Q: The target is a DUF2383 domain-containing protein from Oscillospiraceae, possibly a single domain of it: MPEENTEILDEICKVCSMGQEAVNLLLPKVHDDQMRTQLFSQRKTYEQTGYKARQMLEENGEEPKNETGPMKKAMLWSGVQMNTLADSSAEHIAEMMVQGTGMGIISLQQCLNDMPKSSSNARTLAENLIRKEEQTIEQLKGML

The starting design is a 63-residue minibinder: MNMEEVERAFAEMFPEFLDFLENKDKMSDEERRRRLRALMPPHDYIFGAYLAAELEERRRRRQ

In silico complex, binder last:
Amino acid sequence: MPEENTEILDEICKVCSMGQEAVNLLLPKVHDDQMRTQLFSQRKTYEQTGYKARQMLEENGEEPKNETGPMKKAMLWSGVQMNTLADSSAEHIAEMMVQGTGMGIISLQQCLNDMPKSSSNARTLAENLIRKEEQTIEQLKGML
Amino acid sequence: MNMEEVERAFAEMFPEFLDFLENKDKMSDEERRRRLRALMPPHDYIFGAYLAAELEERRRRRQ
């Protein structure tokens, strides 16, 4: 169903937007070169995947509903500030990213499970993002 | 918690989070750590509740 494809693509845009916001908040707190490189790579994944999802929505005459609301941004901002004041080590930042990346995987997978009739293109893009997020968690585990 | 309850809980706590962040540089290290230990658990709880409410809203929209 086209409506189910729209919902999957919108979820991808939301996860990618939230992920980009989280990385942008964390980068000024990171002084470890390996962690910085990891965050740049993860942000690039979110940018590229979010762009593809947006293109697919626009090809169907739709616009993404992917805006991260001001409350979610405020919660993320305050959480990052307090957590990095408590512990700004690369190990702690890796822990925060594992938790956030895991939440993104859950959101995407639950969305896929709820929409069994979605098209193969939207499902494939979401599944590819999940795989990249799983790879990200493996790399972050080495930095805990 | 539903989304309305989450929003209310966060709105009630956010001034305290903001006050701490605005004044952290005026605190001793001991006081800052004490305040963080008091503030971070409720913040973590509210954020987790927000994420759960988002997932429930998405499920409801499909039904």
């Amino acid at each position: 169903m086209p409506e189910e494809n729209t919902e999957i693509l919108d979820e991808i845009c939301k996860v990618c937007s939230m992920g980009q916001e989280a990385v942008n908040l964390l980068l000024p707190k990171v002084h470890d070169d390996q962690m910085r490189t990891q965050l740049f790579s993860q942000r690039k994944t979110y940018e590229q995947t979010g762009y593809k999802a947006r293109q697919m929505l626009e090809e169907n005459g739709e616009e993404p509903k992917n805006e991260t609301g001001p409350m979610k941004k405020a919660m993320l901002w305050s959480g990052v500030q307090m957590n990095t004041l408590a512990d700004s080590s690369a190990e702690h930042i890796a822990e925060m990213m594992v938790q956030g990346t895991g939440m993104g995987i859950i959101s995407l997978q639950q969305c896929l499970n709820d929409m069994p009739k979605s098209s193969s293109n939207a499902r494939t893009l979401a599944e590819n993002l999940i795989r990249k997020e799983e790879q990200t968690i493996e790399q972050l585990k080495g930095m805990l | 918690m539903n989304m309305e309850e989450v929003e209310r809980a966060f709105a009630e706590m956010f001034p305290e989070f903001l006050d701490f962040l605005e004044n952290k540089d005026k605190m001793s290290d001991e006081e800052r750590r004490r305040r963080l230990r008091a503030l971070m658990p409720p913040h973590d709880y509210i954020f987790g509740a927000y994420l759960a409410a988002e997932l429930e809203e998405r499920r409801r929209r499909r039904q």

How does it sit?

A: Its two helices lie against a largely helical, methionine-rich surface. The first uses phenylalanines and leucines to cover the target's Met71 to Leu85. The second meets target Met75, Met82 and Met103, hydrogen-bonds through His43, and ends in salt bridges to target Lys72, Glu11 and Asp114. All structures and binding outcomes here are computed, not measured. Each design is compared with the reference, the best so far, and substitutions are always in the binder.

Q: On the second helix, Leu39 touches target Met82, and Tyr50 touches target Lys72 and Met75. How do Leu39 to Ala and Tyr50 to Ile change binding?

A: They erode predicted binding severely, leaving no reliable pose. Both shrink side chains that cover methionines, which may cost too much nonpolar contact.

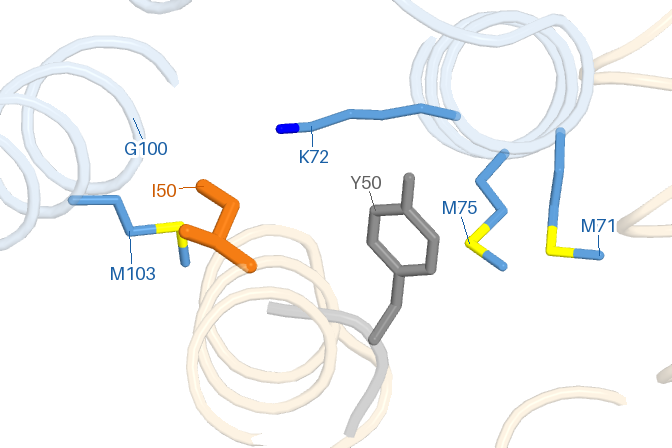
Tyr50 to Ile is overlaid on the reference pose near target Met71, Lys72 and Met75, with the old side chain gray, the new orange and the target blue. Dashes in these pictures mark polar contacts in a single prediction; the discussion ignores those that don't recur across predictions.

Q: Nearby Leu51 rests on target Met103. Could Tyr50 to His with Leu51 to Glu boost binding?

A: No, binding likely falls sharply, and the binder's placement becomes uncertain. A charge beside methionine may be costly, as may the smaller, more polar ring.

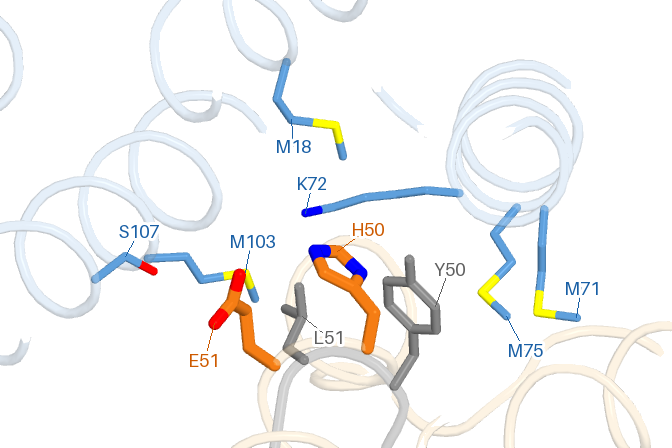
Tyr50 to His and Leu51 to Glu are overlaid near target Lys72, Met75 and Met103.

Q: On the first helix, Phe17 and Phe20 both contact target Met82. How do Phe17 to Tyr and Phe20 to Leu change affinity?

A: They probably lower it greatly, with no convincing complex. Tyrosine's hydroxyl may lack a partner, while leucine gives up an aromatic face, which suits methionine sulfur.

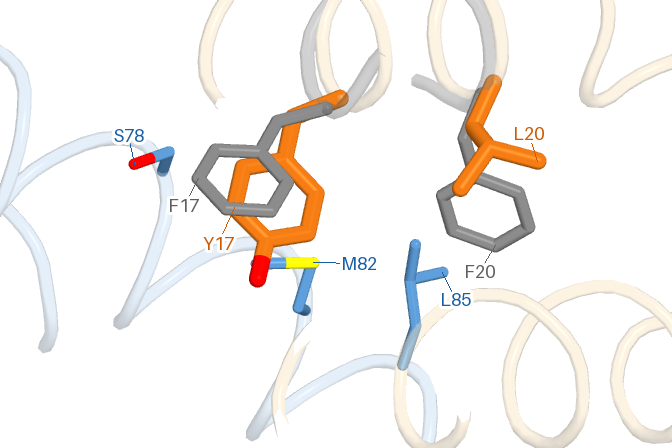
Phe17 to Tyr and Phe20 to Leu are overlaid near target Ser78, Met82 and Leu85.

Q: Glu7 lies against target Met71, and Leu36 against target Met82, Leu85 and Ala86. What do Glu7 to Met and Leu36 to Ile do?

A: Predicted binding drops steeply, and no clear pose emerges. Isoleucine branches close to the backbone and may fit this patch poorly, though either substitution could be responsible.

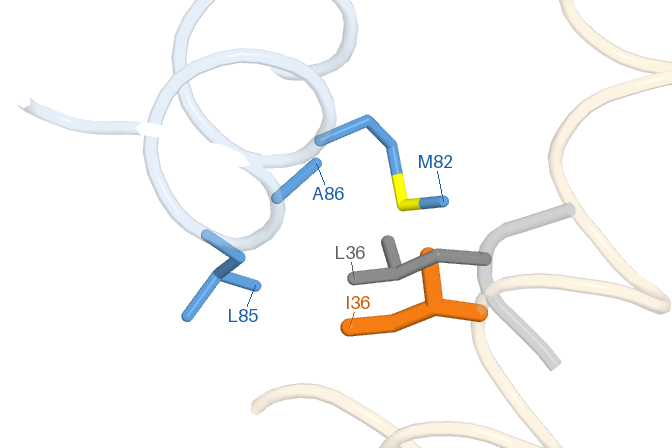
Leu36 to Ile is shown with target Met82, Leu85 and Ala86.

Q: Phe14 touches target Ala74. Could Phe14 to Asn, together with Glu7 to Lys, strengthen binding?

A: No, it likely becomes much weaker, without a dependable arrangement. Asparagine is small, polar and poor at forming helices, so it may undermine the first helix's nonpolar face.

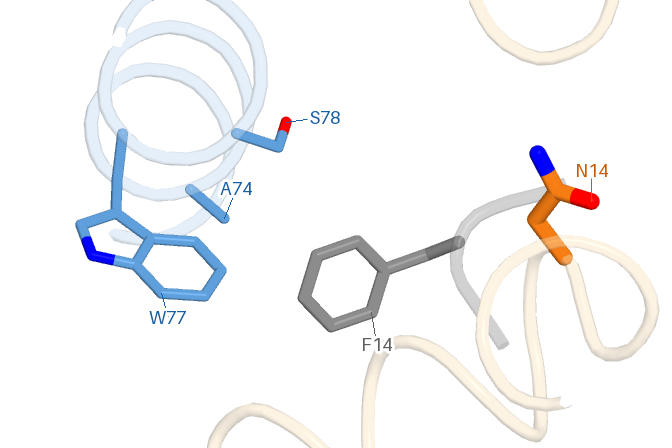
Phe14 to Asn is overlaid near target Ala74, Trp77 and Ser78.

Q: Phe47, midway along the second helix, contacts target Met18 and Met75. How do Phe47 to Trp and Glu7 to Phe affect affinity?

A: They probably cut it heavily, leaving the docking unresolved. Aromatic rings generally suit methionine, but these larger side chains may not have room.

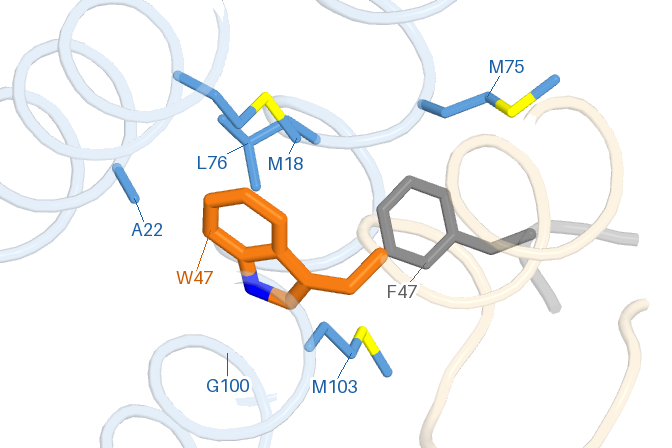
Phe47 to Trp is overlaid near target Met18, Met75 and Met103.

Q: Late in the first helix, Leu18 meets target Trp77, and Lys24 meets target Leu85. Explain the effect of Leu18 to Phe and Lys24 to His.

A: Modelled binding is far weaker, with no trustworthy pose. Rigid rings may adapt to this edge less readily than the chains they replace.

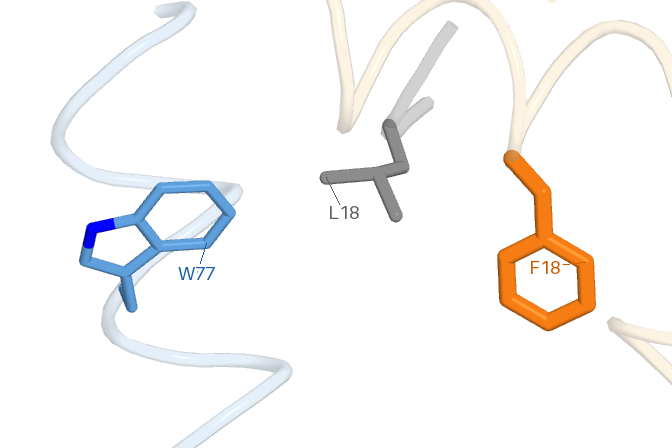
Leu18 to Phe is overlaid beside target Trp77.

Q: Arg62, near the binder's end, touches target Met115 and forms a salt bridge with target Asp114. Could Arg62 to Met with Phe17 to Leu help?

A: No, binding likely suffers badly, and the binder finds no definite position. Methionine cannot keep the salt bridge, and leucine offers target Met82 less surface; either could matter.

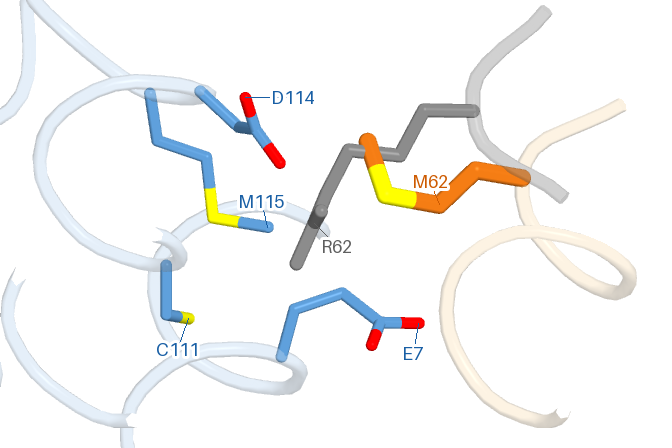
Arg62 to Met is shown with target Cys111, Asp114 and Met115.

Q: Arg58 pairs with target Glu11 and touches target Cys111. How do Arg58 to Tyr and Leu39 to Val change affinity?

A: They probably reduce it greatly, and the pose is again doubtful. Losing a charge pair while shortening the side chain beside target Met82 may weaken two separate sites.

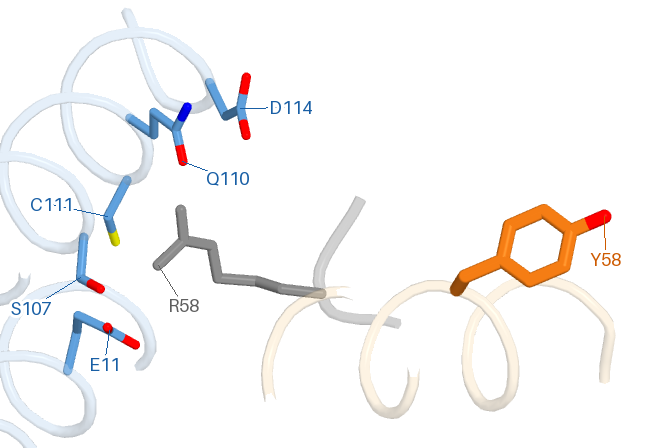
Arg58 to Tyr is overlaid near target Glu11, Cys111 and Asp114.

Q: Arg60 has no steady target contact. What does Arg60 to Ala do alongside Leu39 to Phe, beside target Met82?

A: The pair boosts predicted binding, and this design becomes the reference. Phe39 keeps the Met82 contact, while Ala60 stays clear. Binder Phe14 gains target Ser78, and Phe17 gains target Trp77 and Ser78. Binder Phe20 loses target Met82, and Leu21 loses target Ser78 and Gln81. The larger ring may reorganize the packing, though helix-friendly alanine could also contribute.

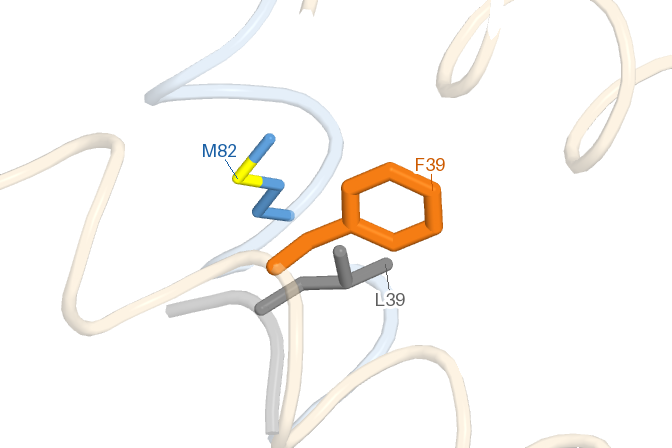
Leu39 to Phe is shown against target Met82.

Q: Phe47 now contacts target Met75 and Met103, while Arg61 grazes target Glu7. Could Phe47 to Ile and Arg61 to His improve binding?

A: No, they likely reduce it. His61 remains marginal, and Ile47 reaches only Met75. Binder Met40 loses target Asn83, and His43 loses its hydrogen bond to the target's Met75 backbone. Isoleucine seems too short to span both methionines.

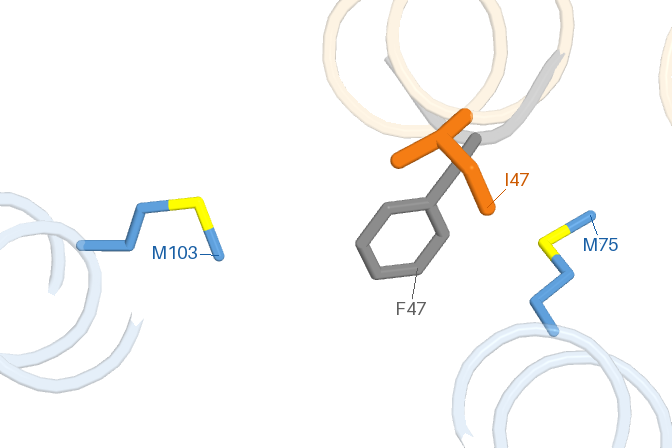
Phe47 to Ile is shown with target Met75 and Met103.

Q: Tyr50 still covers target Lys72 and Met75, and Leu55 just brushes target Gln110. How do Tyr50 to Leu and Leu55 to Glu change affinity?

A: They probably lower it substantially. Glu55 hydrogen-bonds to Gln110, but Leu50 keeps only Met75. Binder His43 loses contact with target Ser78, and Arg62 loses its bond to the target's Asp114 backbone. One new hydrogen bond apparently cannot offset these losses.

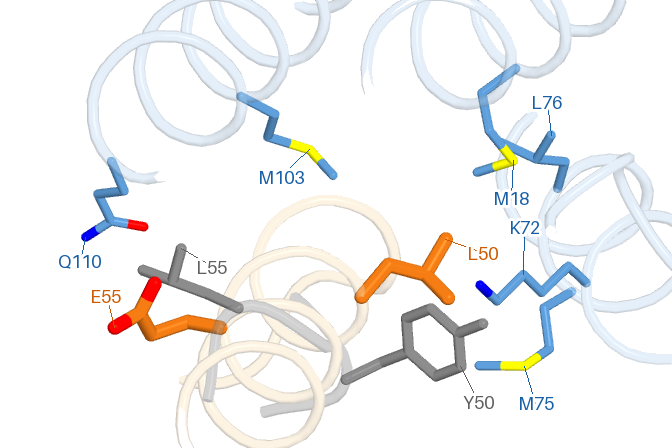
Tyr50 to Leu and Leu55 to Glu are shown, old binder overlaid on the new pose, near target Lys72, Met75 and Gln110.

Q: Neither Met13, on the first helix, nor Pro41, on the second, steadily touches the target. Explain the effect of Met13 to Leu and Pro41 to Arg.

A: Predicted binding erodes markedly. Neither new residue makes steady contact, yet binder His43 loses target Ser78, and Arg59 and Arg62 lose bonds to target Asp114. The effect seems indirect, and the contacts do not reveal its cause.

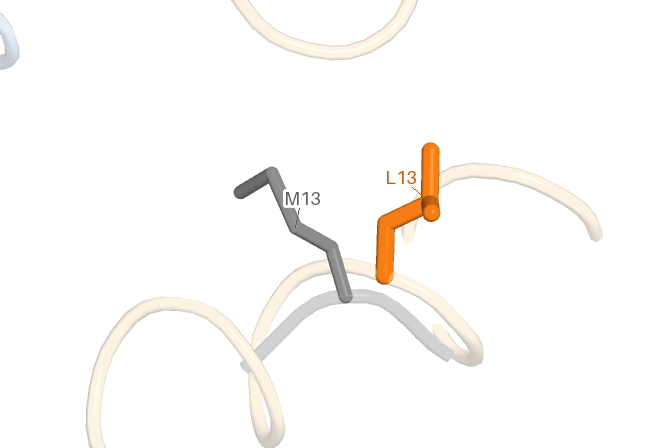
Met13 to Leu is shown, old binder overlaid on the new pose, with no target residue close enough to draw.

Q: Phe17 now touches target Trp77, Ser78, Gln81 and Met82, while Met3 has no regular partner. Could Phe17 to Tyr with Met3 to Arg boost binding?

A: No, it likely falls a long way, with no credible pose. Both designs containing Tyr17 fare this way, suggesting that a hydroxyl is unwelcome there, though neither isolates it.

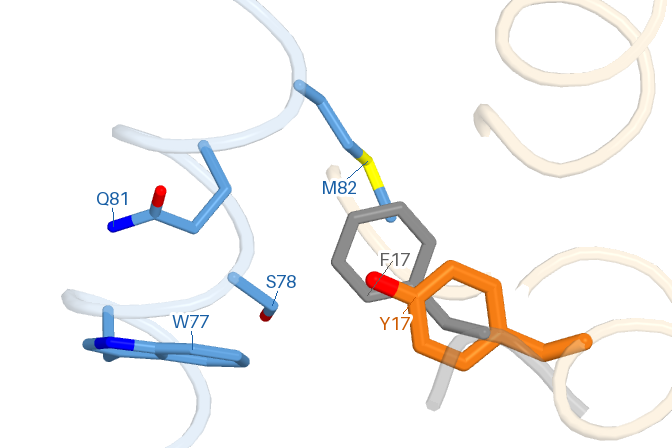
Phe17 to Tyr is overlaid near target Trp77, Ser78, Gln81 and Met82.

Q: Glu7 still rests on target Met71. How do Glu7 to Tyr and Met3 to Ile affect affinity?

A: They probably lower it sharply. Tyr7 keeps Met71 and Ile3 stays clear, but the binder shifts. Its Met40 loses target Asn83, Phe47 loses target Met75, and Arg59 loses its salt bridge to target Asp114. A change at this end may displace the whole interface.

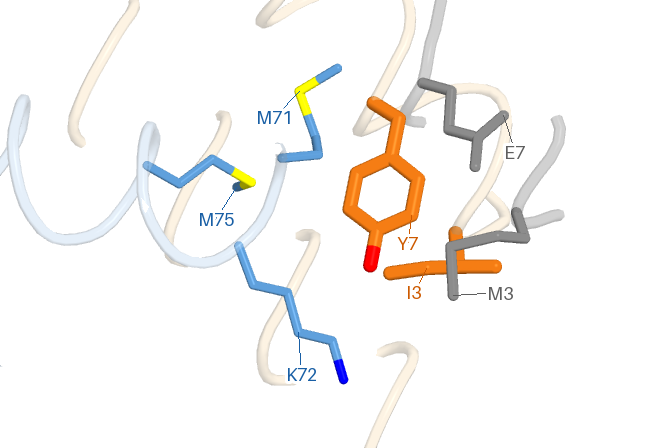
Glu7 to Tyr and Met3 to Ile are shown with target Met71, Lys72 and Met75.

Q: Glu12, on the first helix, also lacks steady target contact. What do Glu12 to Arg and Pro41 to Arg do?

A: They strengthen predicted binding, so both join Phe39 and Ala60 in the reference. Neither arginine steadily touches the target, although binder Met40 gains target Ala86. Altered charge or helix shape might help, but contacts explain little. Since Arg41 is tolerated here, Leu13 becomes the likelier cause of the earlier drop.

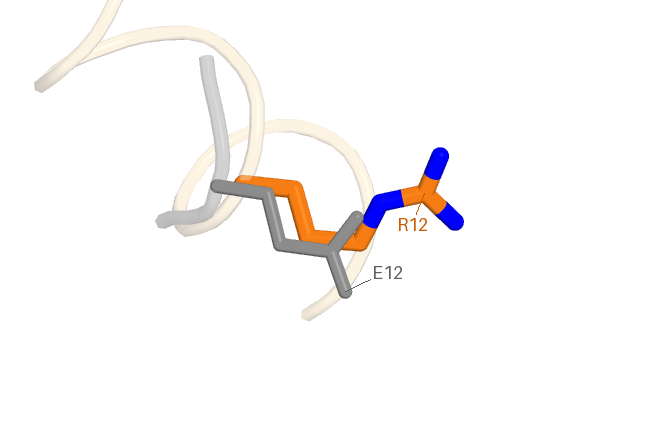
Glu12 to Arg is shown with no target residue close enough to draw.

Q: Phe10 lies against target Met71, Ala74 and Met75, and Phe39 against target Met82. Could Phe10 to Tyr and Phe39 to Leu boost binding?

A: No, binding likely stays about level, and the reference stands. Both keep those contacts, and Tyr10 hydrogen-bonds to target Ser78 and the Ala74 backbone. Binder Met13 gains target Met82 and Ile46 gains target Met75, while Phe14 loses target Ala74 and Arg62 loses its bond to the target's Asp114 backbone. Gains and losses may cancel.

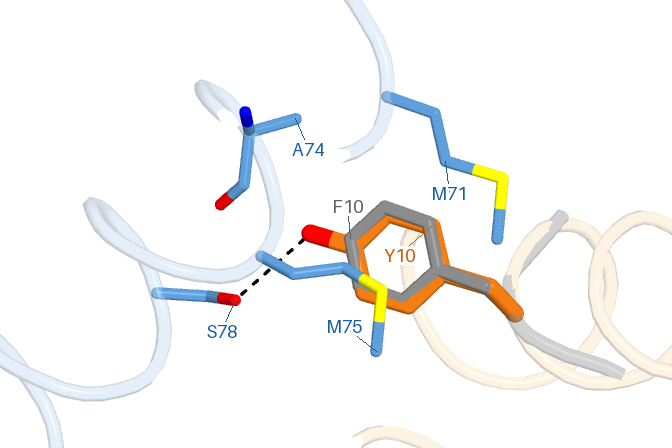
Phe10 to Tyr is shown with target Met71, Ala74, Met75 and Ser78.

Q: Leu36 covers target Met82, Leu85 and Ala86, and Met40 covers target Met82, Asn83 and Ala86. How do Leu36 to Val and Met40 to Phe change affinity?

A: They probably lower it drastically, leaving the complex ill-defined. Valine may leave a gap, while phenylalanine may crowd a space that flexible methionine fits.

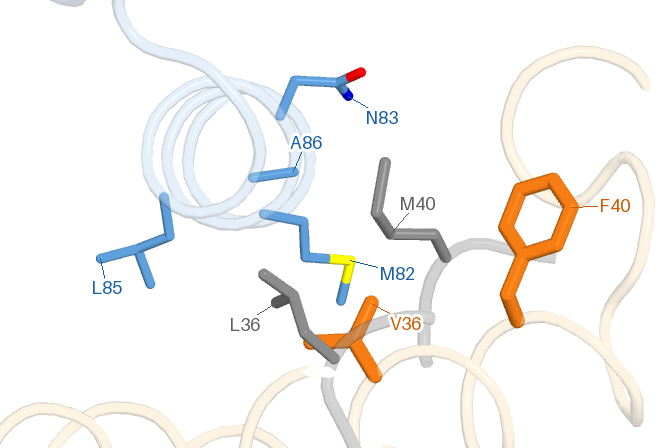
Met40 to Phe and Leu36 to Val are overlaid near target Met82, Asn83, Leu85 and Ala86.

Q: Leu18 still touches target Trp77. Explain the effect of Leu18 to Lys with Leu36 to Gln.

A: Predicted binding weakens greatly, and no pose is secure. Both put polar groups against nonpolar surfaces, probably making them costly to bury.

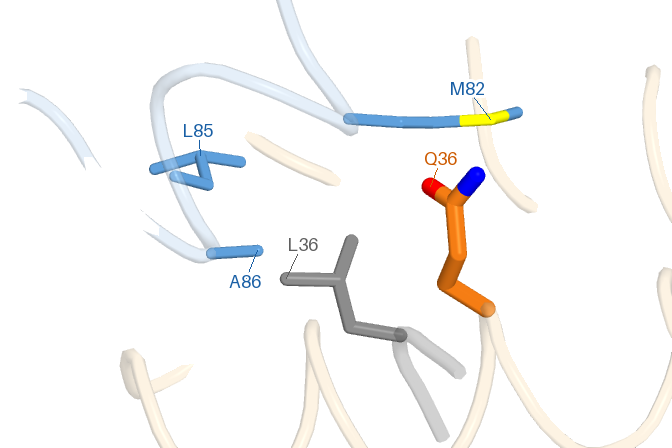
Leu36 to Gln is overlaid near target Met82, Leu85 and Ala86.

Q: Which design is best overall?

A: The one carrying Glu12 to Arg, Leu39 to Phe, Pro41 to Arg and Arg60 to Ala. It has a confidently modelled interface and is predicted to bind far better than the start: MNMEEVERAFARMFPEFLDFLENKDKMSDEERRRRLRAFMRPHDYIFGAYLAAELEERRARRQ

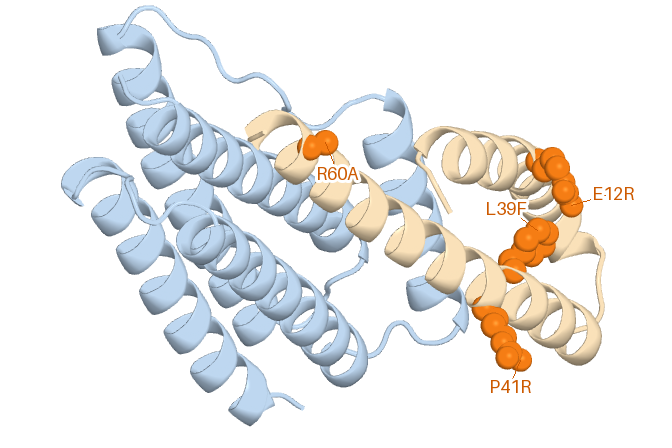
The final complex shows the target pale blue, the binder pale orange and the substituted side chains as orange spheres.

Q: What does this target want from a binder?

A: The predictions favor nonpolar coverage of the target's stretch from Met71 to Ala86. On the binder, that means phenylalanines at 14, 17 and 47, tyrosine at 50, phenylalanine or tyrosine at 10, leucines at 18 and 36, flexible methionine at 40, and phenylalanine or leucine at 39. His43 supplies hydrogen bonds to the target backbone. Binder Glu54 complements target Lys14 and Lys72, while Arg58, Arg59 and Arg62 face the acidic patch of target Glu11 and Asp114.

They disfavor shrinking the core side chains, burying charges or unpartnered polar groups, adding bulk at 40 or 47, and replacing Glu7. Positions away from the target also seem to matter. Because substitutions come in pairs, each single-position preference remains an inference.